# Designing a minibinder for a nitrogenase cofactor biosynthesis domain

The target is a dinitrogenase iron-molybdenum cofactor biosynthesis domain-containing protein from Synergistota.

Target sequence: MKKAAVALDGGVVSEHFGRTREFLFVTIEDGKETKRELLAPPGGEHVPGLFPNWVKSMGADTVVAGGMGAQAKNLFRSFGIEICTVPPMDAESAVKALLSGSLESVDKECDHGHGRTCGK

Starting binder, 80 residues: SNEEEEEDERFNEMIQRMNIAFGQTIDIIQDEAKREAKGLSKKEARALMRETRKDIREMMKSFAKWIKALRKRHKAAKQQ

The predicted pose of the binder on its target:
Amino acid sequence: MKKAAVALDGGVVSEHFGRTREFLFVTIEDGKETKRELLAPPGGEHVPGLFPNWVKSMGADTVVAGGMGAQAKNLFRSFGIEICTVPPMDAESAVKALLSGSLESVDKECDHGHGRTCGK
Amino acid sequence: SNEEEEEDERFNEMIQRMNIAFGQTIDIIQDEAKREAKGLSKKEARALMRETRKDIREMMKSFAKWIKALRKRHKAAKQQ
């Protein structure tokens, strides 16, 4: 069982993680979505660290966003949460790609020019 | 009722997970600051650690507000 947190702003993946309005938490079992919850954090992120804390406390293995600062990245890495950086896309497109194993991270840390597949 | 008791337990478990993750967040930020300080002069290291403590105090304030807001929402839901 795996859980992905898709950071959203107005129904699309948030381009700036710290401005995320809602998180879509998707539970995945055997490559199938078995549960989803759309949850707003209790408040906006006023100090770095609170959104990564929320994602960790909700049990996510993967976080999907358009971009995030170094501190959020460091926290996710320390938590063992996979970071998936994606271009602009709507929430359902991101979920479909995640479930089909076709969602690729566009992080500059590409190896051999290929993006890393997310949620594996 | 049993349903109300189960909702309270799920809520308390979520709060506990949030508290645990917050402690981990603080530890990570402090450890990173300590590692960064090793490459700095004594004056610069002290300044970095002071700024880190200030940031942590602000995080604690914001986290406390988050917990209070969650408890208020939970209590309001039970009064209906």

The target's site spans loop residues between Ala40 and Gly49 and helical stretches from Leu50 to Met58 and Gln71 to Phe79. The binder meets it with two helices. Substitutions always refer to the binder, and each trial modifies the current lead, the best design so far. All structures and binding effects here are computed and would need confirming by experiment.

## Trial 1

Problem: Assume Glu4Gln, Ala21Asn, Glu32Gln and Asp55Leu are introduced. Is binding predicted to drop?

Solution: No, it is predicted to rise sharply, and this design becomes the current lead. On helix 1, Asn21 keeps alanine's contact with target Lys56 and adds a hydrogen bond to target Ser57. On helix 2, Leu55 reaches target Pro48, where aspartate had no stable contact. Gln32 loosens against target Asn74, and position 4 stays unengaged. The new polar and nonpolar contacts may both help.

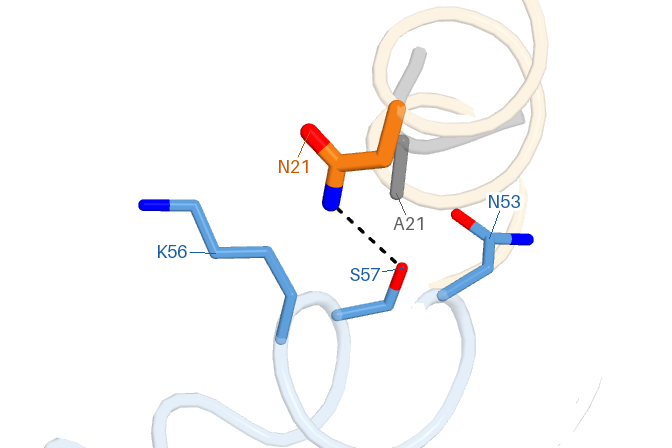
Ala21Asn beside target Asn53, Lys56 and Ser57, with the old side chain gray, the new one orange and target residues blue. The close-ups each come from a single predicted structure, whose polar contacts are dashed; only those that persist from model to model count as bonds in the text.

## Trial 2

Problem: How do Arg17Leu and Ile28Ser affect this binder compared with the current lead?

Solution: It probably underperforms by a wide margin. Leu17 still touches target Ser57 but cannot supply arginine's hydrogen bond to that backbone. Small, polar Ser28 only grazes target Leu75 and Ser78, which isoleucine covered. Either loss could matter.

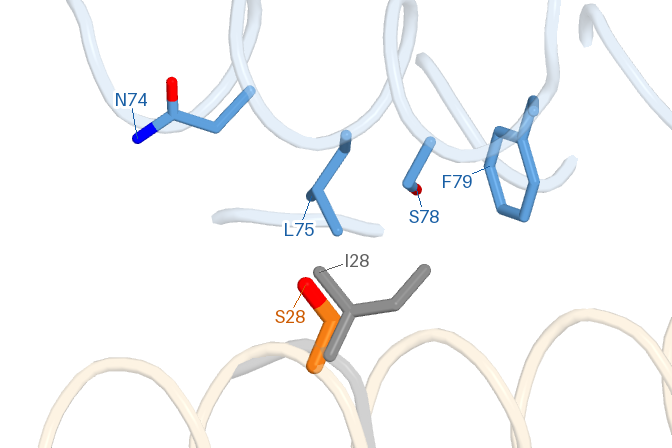
Ile28Ser beside target Asn74, Leu75, Ser78 and Phe79.

## Trial 3

Problem: Were the binder to carry Glu58His and Arg73Leu, how would it fare?

Solution: Likely worse than the current lead. His58 gains a hydrogen bond to target Glu45 and closer contact with target Val47. Leu73, however, gives up arginine's bond to the target's Ala40 backbone, a loss that may outweigh those gains.

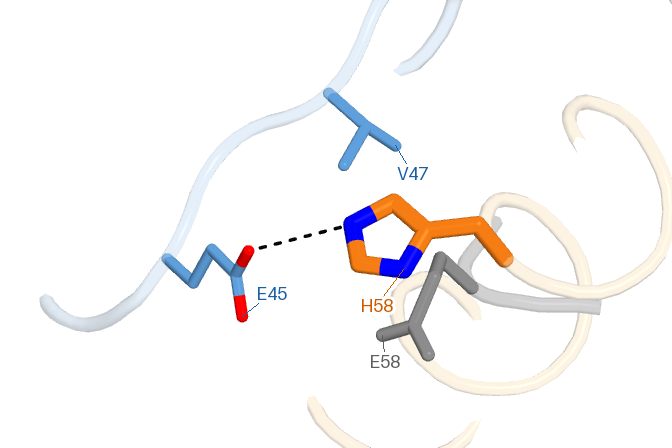
Glu58His beside target Glu45 and Val47.

## Trial 4

Problem: Assume Asn21Gln, Gln32Glu and Phe63Ile are introduced. Is binding predicted to drop?

Solution: Yes, it is predicted to drop. The longer Gln21 reaches target Phe79 but loses the hydrogen bond to target Ser57. Ile63 only brushes target Leu50, where the phenyl ring rested, and Glu32 loses a faint contact with target Asn74. Side-chain reach may matter at both 21 and 63.

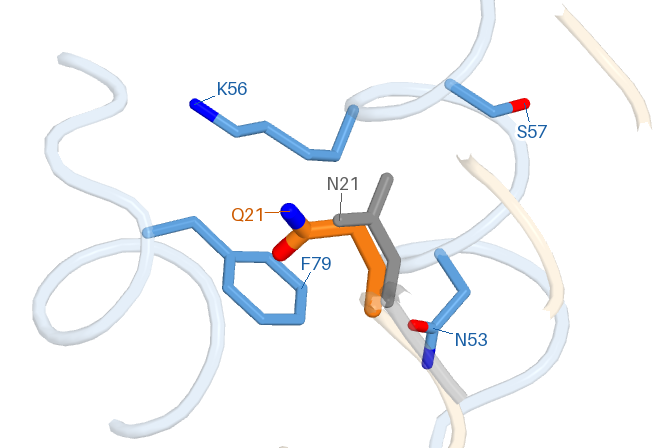
Asn21Gln beside target Asn53, Lys56, Ser57 and Phe79.

## Trial 5

Problem: How do Gln32Tyr, Leu55Met and Trp66Tyr affect the binder?

Solution: It probably falls far below the current lead. Tyr32 adds a hydrogen bond to target Ser78, and Met55 extends to target Gln71. Tyr66 hydrogen-bonds to target Trp54 but loses tryptophan's contacts with target Pro41, Gly43, Leu50 and Phe51. Its hydroxyl may suit this largely nonpolar pocket poorly.

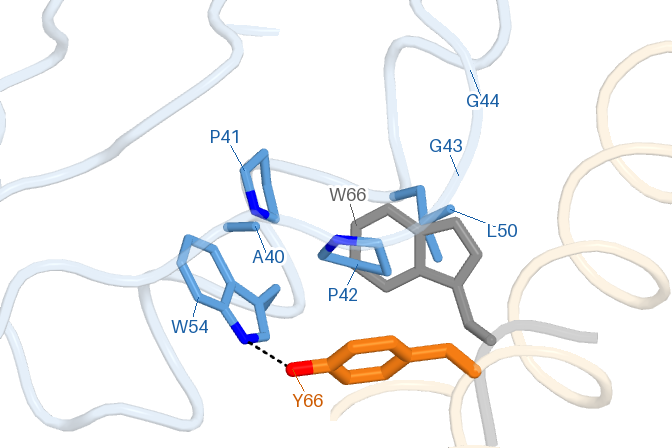
Trp66Tyr beside target Pro41, Pro42, Leu50, Trp54 and neighboring loop residues.

## Trial 6

Problem: Were the binder to carry Met14Leu, Asn21Glu and Ile28Met, how would it fare?

Solution: Likely far worse than the current lead. The binder cannot be placed reliably, so no new contacts explain the result. All three positions lie on helix 1, where Met14 skimmed target Trp54, Asn21 bonded to target Ser57 and Ile28 covered target Leu75.

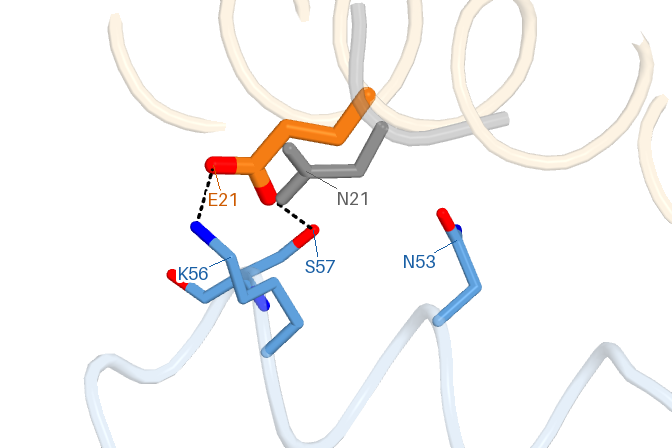
Asn21Glu beside target Asn53, Lys56 and Ser57.

## Trial 7

Problem: Assume Ser62Ile, Phe63Ile, Leu70Met and Arg73Ile are introduced. Is binding predicted to drop?

Solution: Yes, a steep drop is predicted. Ile62 settles against target Val47, and Met70 adds target Trp54 to its contacts. But Ile63 again slips from target Leu50, and Ile73 touches target Pro42 without bonding to the target's Ala40 backbone. Extra nonpolar contact apparently cannot offset these losses.

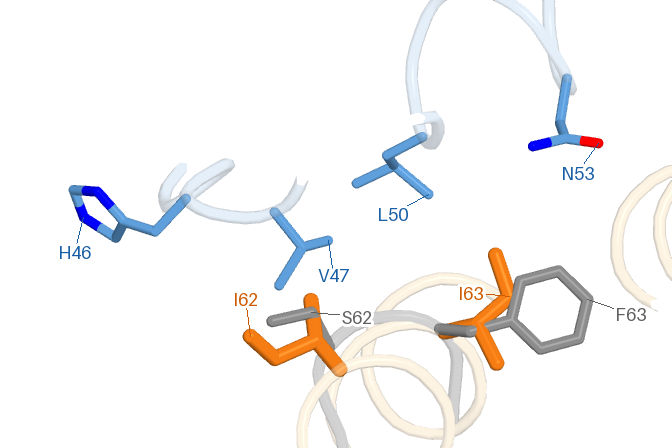
Ser62Ile and Phe63Ile beside target His46, Val47, Leu50 and Asn53.

## Trial 8

Problem: How do Arg17Lys, Ala69Phe and Leu70Met affect the binder?

Solution: It probably trails the current lead by far. Lys17 keeps the positive charge but loses the bond to the target's Ser57 backbone. Positions 69 and 70 both leave target Pro42, and binder Trp66 loses target Pro41 and Gly43. Bulky Phe69 may fit poorly beside this loop.

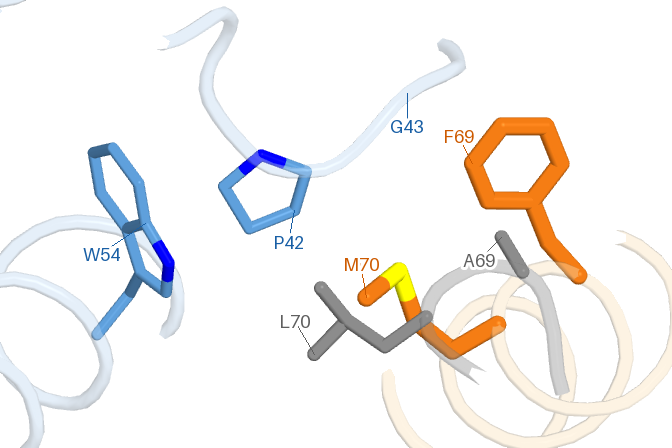
Ala69Phe and Leu70Met beside target Pro42, Gly43 and Trp54.

## Trial 9

Problem: Were the binder to carry Ile29Val, Trp66Phe and Arg73Gln, how would it fare?

Solution: Likely better, and it becomes the current lead. Phe66 gives up target Gly43 but keeps target Pro41, Pro42, Leu50, Phe51 and Trp54, suggesting that a smaller nonpolar ring suffices. Gln73 preserves the bond to the target's Ala40 backbone while also lying against target Pro42. Position 29 remains peripheral. No single substitution can be credited.

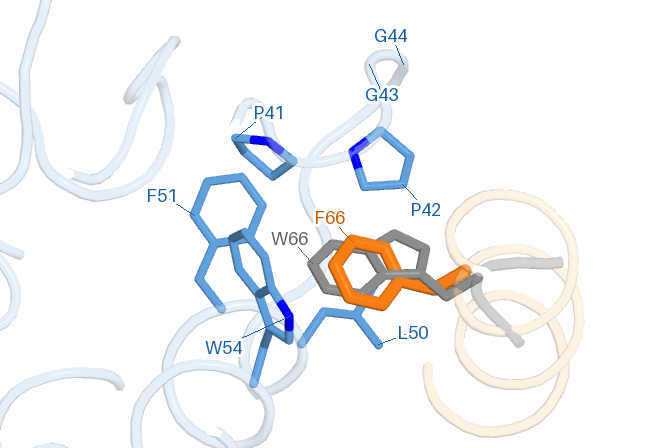
Trp66Phe beside target Pro41, Pro42, Leu50, Phe51 and Trp54.

## Trial 10

Problem: Assume Met18Asn, Phe22Ile, Phe66Ala and Leu70Tyr are introduced. Is binding predicted to drop?

Solution: Yes, it is predicted to drop heavily. Ala66 retains only target Pro42, and Asn18 loses methionine's contact with target Trp54. Hydrogen bonds form from the Asn18 side chain to target Ser57, the Ile22 backbone to target Asn53, and Tyr70 to target Trp54. They seem a poor exchange for buried nonpolar surface.

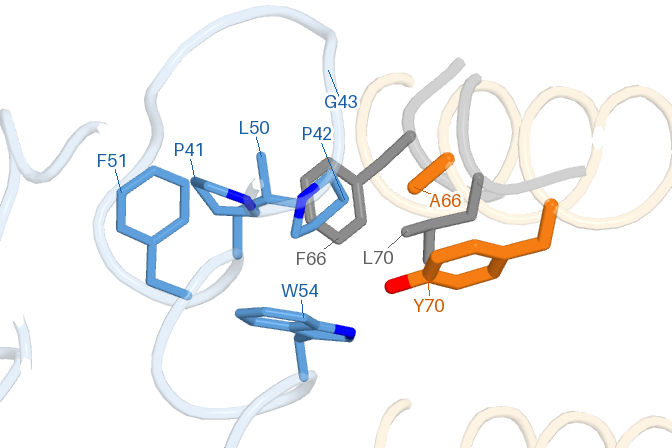
Phe66Ala and Leu70Tyr beside target Pro41, Pro42, Leu50, Phe51 and Trp54.

## Trial 11

Problem: How do Asn21Leu, Ile28Leu, Phe63Leu and Gln73Arg affect the binder?

Solution: It probably does much worse than the current lead. The binder adopts another pose, in which none of these positions holds a stable contact. Leucine at 21 cannot make asparagine's hydrogen bond to target Ser57, but the shift obscures which substitution is responsible.

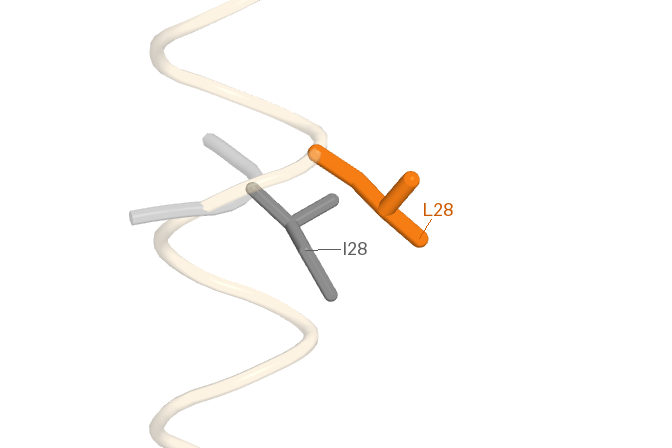
Ile28Leu, with the earlier binder superimposed on the new pose and no target residue near enough to draw.

## Trial 12

Problem: Were the binder to carry Ile28Phe, Ser62Gly and Gln73Arg, how would it fare?

Solution: Likely far worse than the current lead. Phe28 exchanges target Phe79 for Asn74, and binder Gln32 loses contact with that asparagine. Gly62 loosens against target Val47, while Arg73 keeps the bond to target Ala40 but leaves target Pro42. These modest changes do not explain so large a decline.

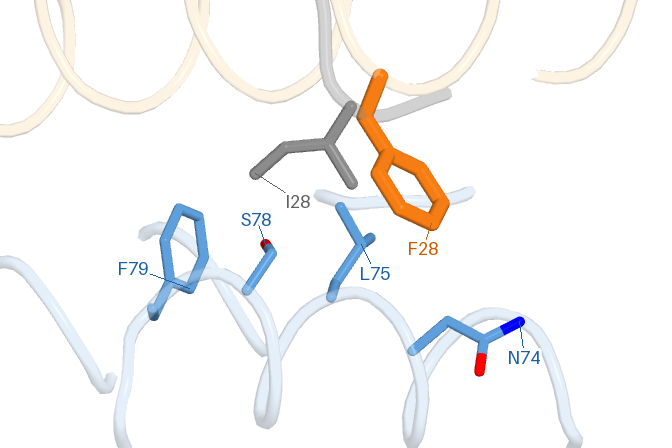
Ile28Phe beside target Asn74, Leu75, Ser78 and Phe79.

## Trial 13

Problem: Assume Phe22Gln and Ile28Val are introduced. Is binding predicted to drop?

Solution: No, it is predicted to rise, making this the current lead. Gln22, like the phenylalanine, only skims target Asn53. Val28 keeps target Leu75 and trades target Ser78 and Phe79 for Asn74. Binder Gln24 now hydrogen-bonds to the side chain and backbone of target Ser78 and rests against target Phe79, perhaps because valine leaves it room.

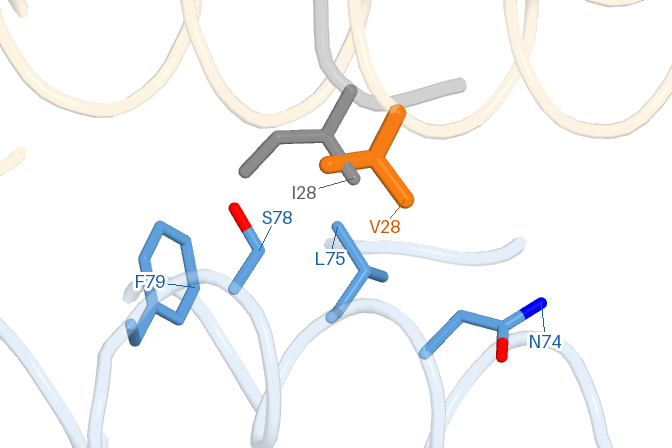
Ile28Val beside target Asn74, Leu75, Ser78 and Phe79.

## Trial 14

Problem: How do Arg35His and Ser62Ile affect the binder?

Solution: It probably matches the current lead, which is retained. Position 35 stays unengaged, while Ile62 reaches target Glu45 and Val47, beyond serine's light touch. Binder Lys65 gains a salt bridge to target Glu45, but binder Met18 and Asn21 lose hydrogen bonds to target Ser57. Gains and losses may cancel.

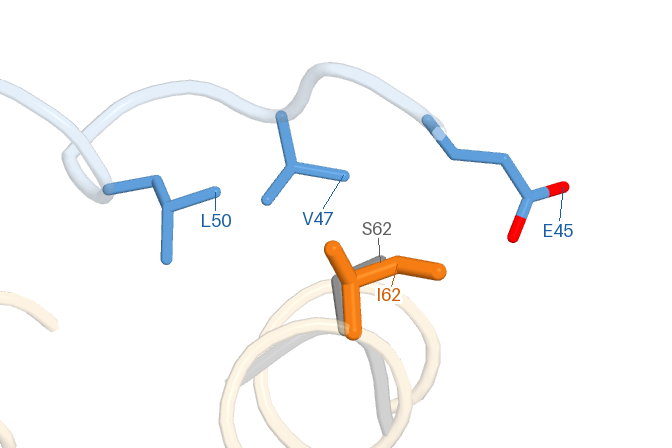
Ser62Ile beside target Glu45, Val47 and Leu50.

## Trial 15

Problem: Were the binder to carry Gln24Lys and Val28Phe, how would it fare?

Solution: Likely on par with the current lead, which stays. Lys24 keeps target Phe79 but loses the bonds to target Ser78, so these appear dispensable here. Phe28 covers target Asn74 and Leu75 as valine does, which cautions against blaming that ring alone in Trial 12.

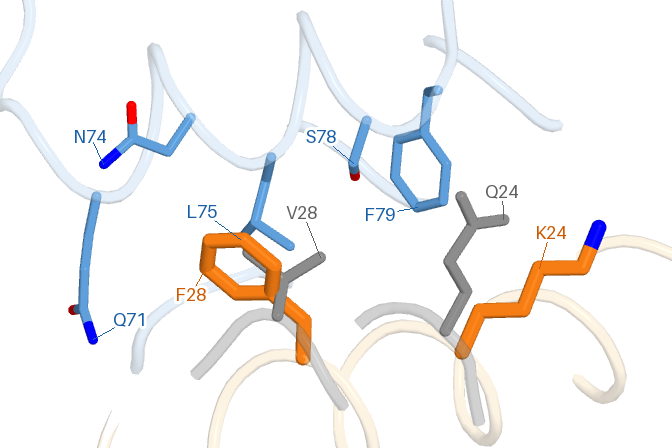
Val28Phe and Gln24Lys beside target Gln71, Asn74, Leu75, Ser78 and Phe79.

## Trial 16

Problem: Assume Asn2Ser, Glu58Arg and Ser62Gly are introduced. Is binding predicted to drop?

Solution: No, it is predicted to stay level, and the current lead stands. Arg58 replaces a slight contact with target Val47 by a salt bridge to target Glu45, which may be too exposed to add much. Gly62 grazes target Val47 and Leu50 as serine does, and position 2 remains unengaged.

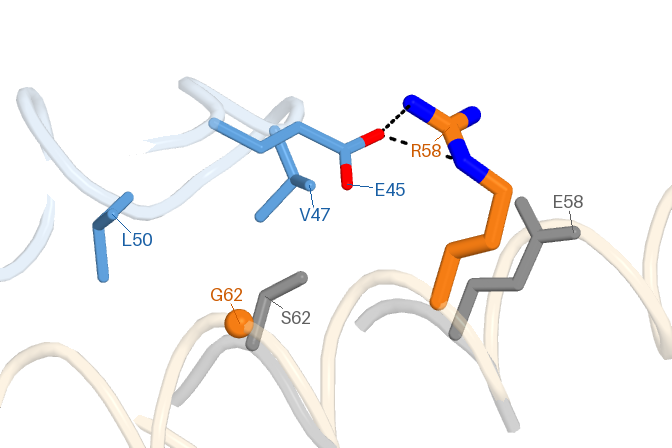
Glu58Arg and Ser62Gly beside target Glu45, Val47 and Leu50.

## Trial 17

Problem: How do Arg35Ser and Phe66Gln affect the binder?

Solution: It probably underperforms the current lead badly. Gln66 hydrogen-bonds to the backbone at target Pro42 and Leu50 but loses the ring's contacts with target Pro41, Phe51 and Trp54. Binder Met18 and Asn21 also lose bonds to target Ser57. Since position 35 makes no stable contact, the polar residue at 66 is the likelier cause.

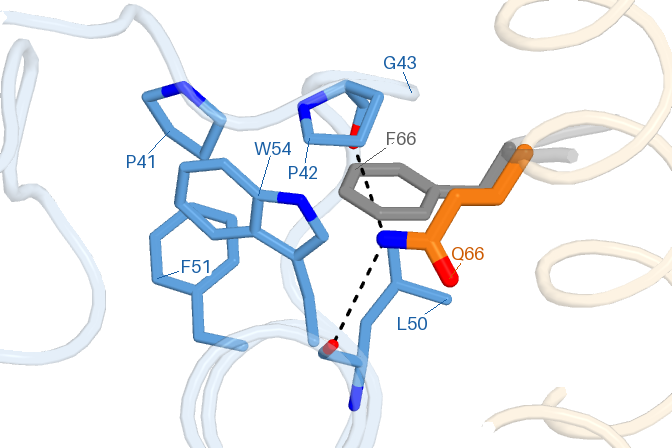
Phe66Gln beside target Pro41, Pro42, Leu50, Phe51 and Trp54.

## The final design

The best design comes from Trial 13 and combines the substitutions of Trials 1, 9 and 13. It is predicted to bind far better than the starting binder, with a confidently modelled interface.

Final sequence: SNEQEEEDERFNEMIQRMNINQGQTIDVVQDQAKREAKGLSKKEARALMRETRKLIREMMKSFAKFIKALRKQHKAAKQQ

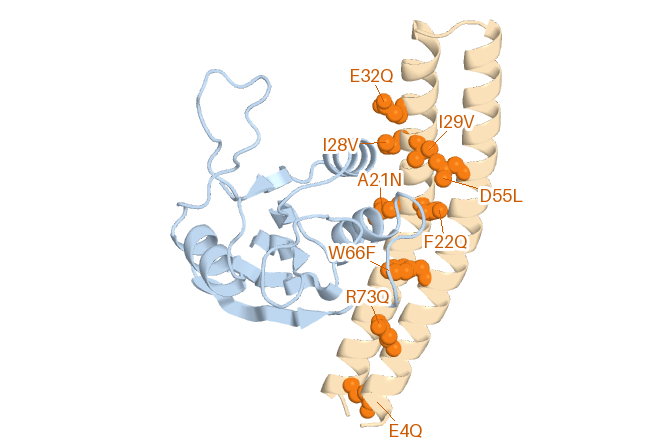
The final complex, with the target pale blue, the binder pale orange and side chains that differ from the start as orange spheres.

## What this target wants

On binder helix 2, the predictions favor a nonpolar aromatic at 66, phenylalanine or tryptophan, against target Pro41, Pro42, Leu50, Phe51 and Trp54. Around it, they favor Leu55 and Met59 at target Val47, Phe63 at target Leu50, and Ala69 and Leu70 at target Pro42. Position 73 suits a hydrogen-bond donor for the target's Ala40 backbone, with glutamine in the best design.

On binder helix 1, they favor Arg17 and Asn21 bonding to target Ser57, Met14 and Met18 against target Trp54, and Thr25 and a nonpolar residue such as Val28 over target Leu75. Positions 24, 35, 58 and 62 appear more tolerant.

The predictions argue against tyrosine, alanine or glutamine at 66, aliphatic replacements at 63 or 73, and replacing Arg17 or Asn21, although these were all tested alongside other substitutions. Above all, they disfavor trading the nonpolar fit around position 66 for extra hydrogen bonds.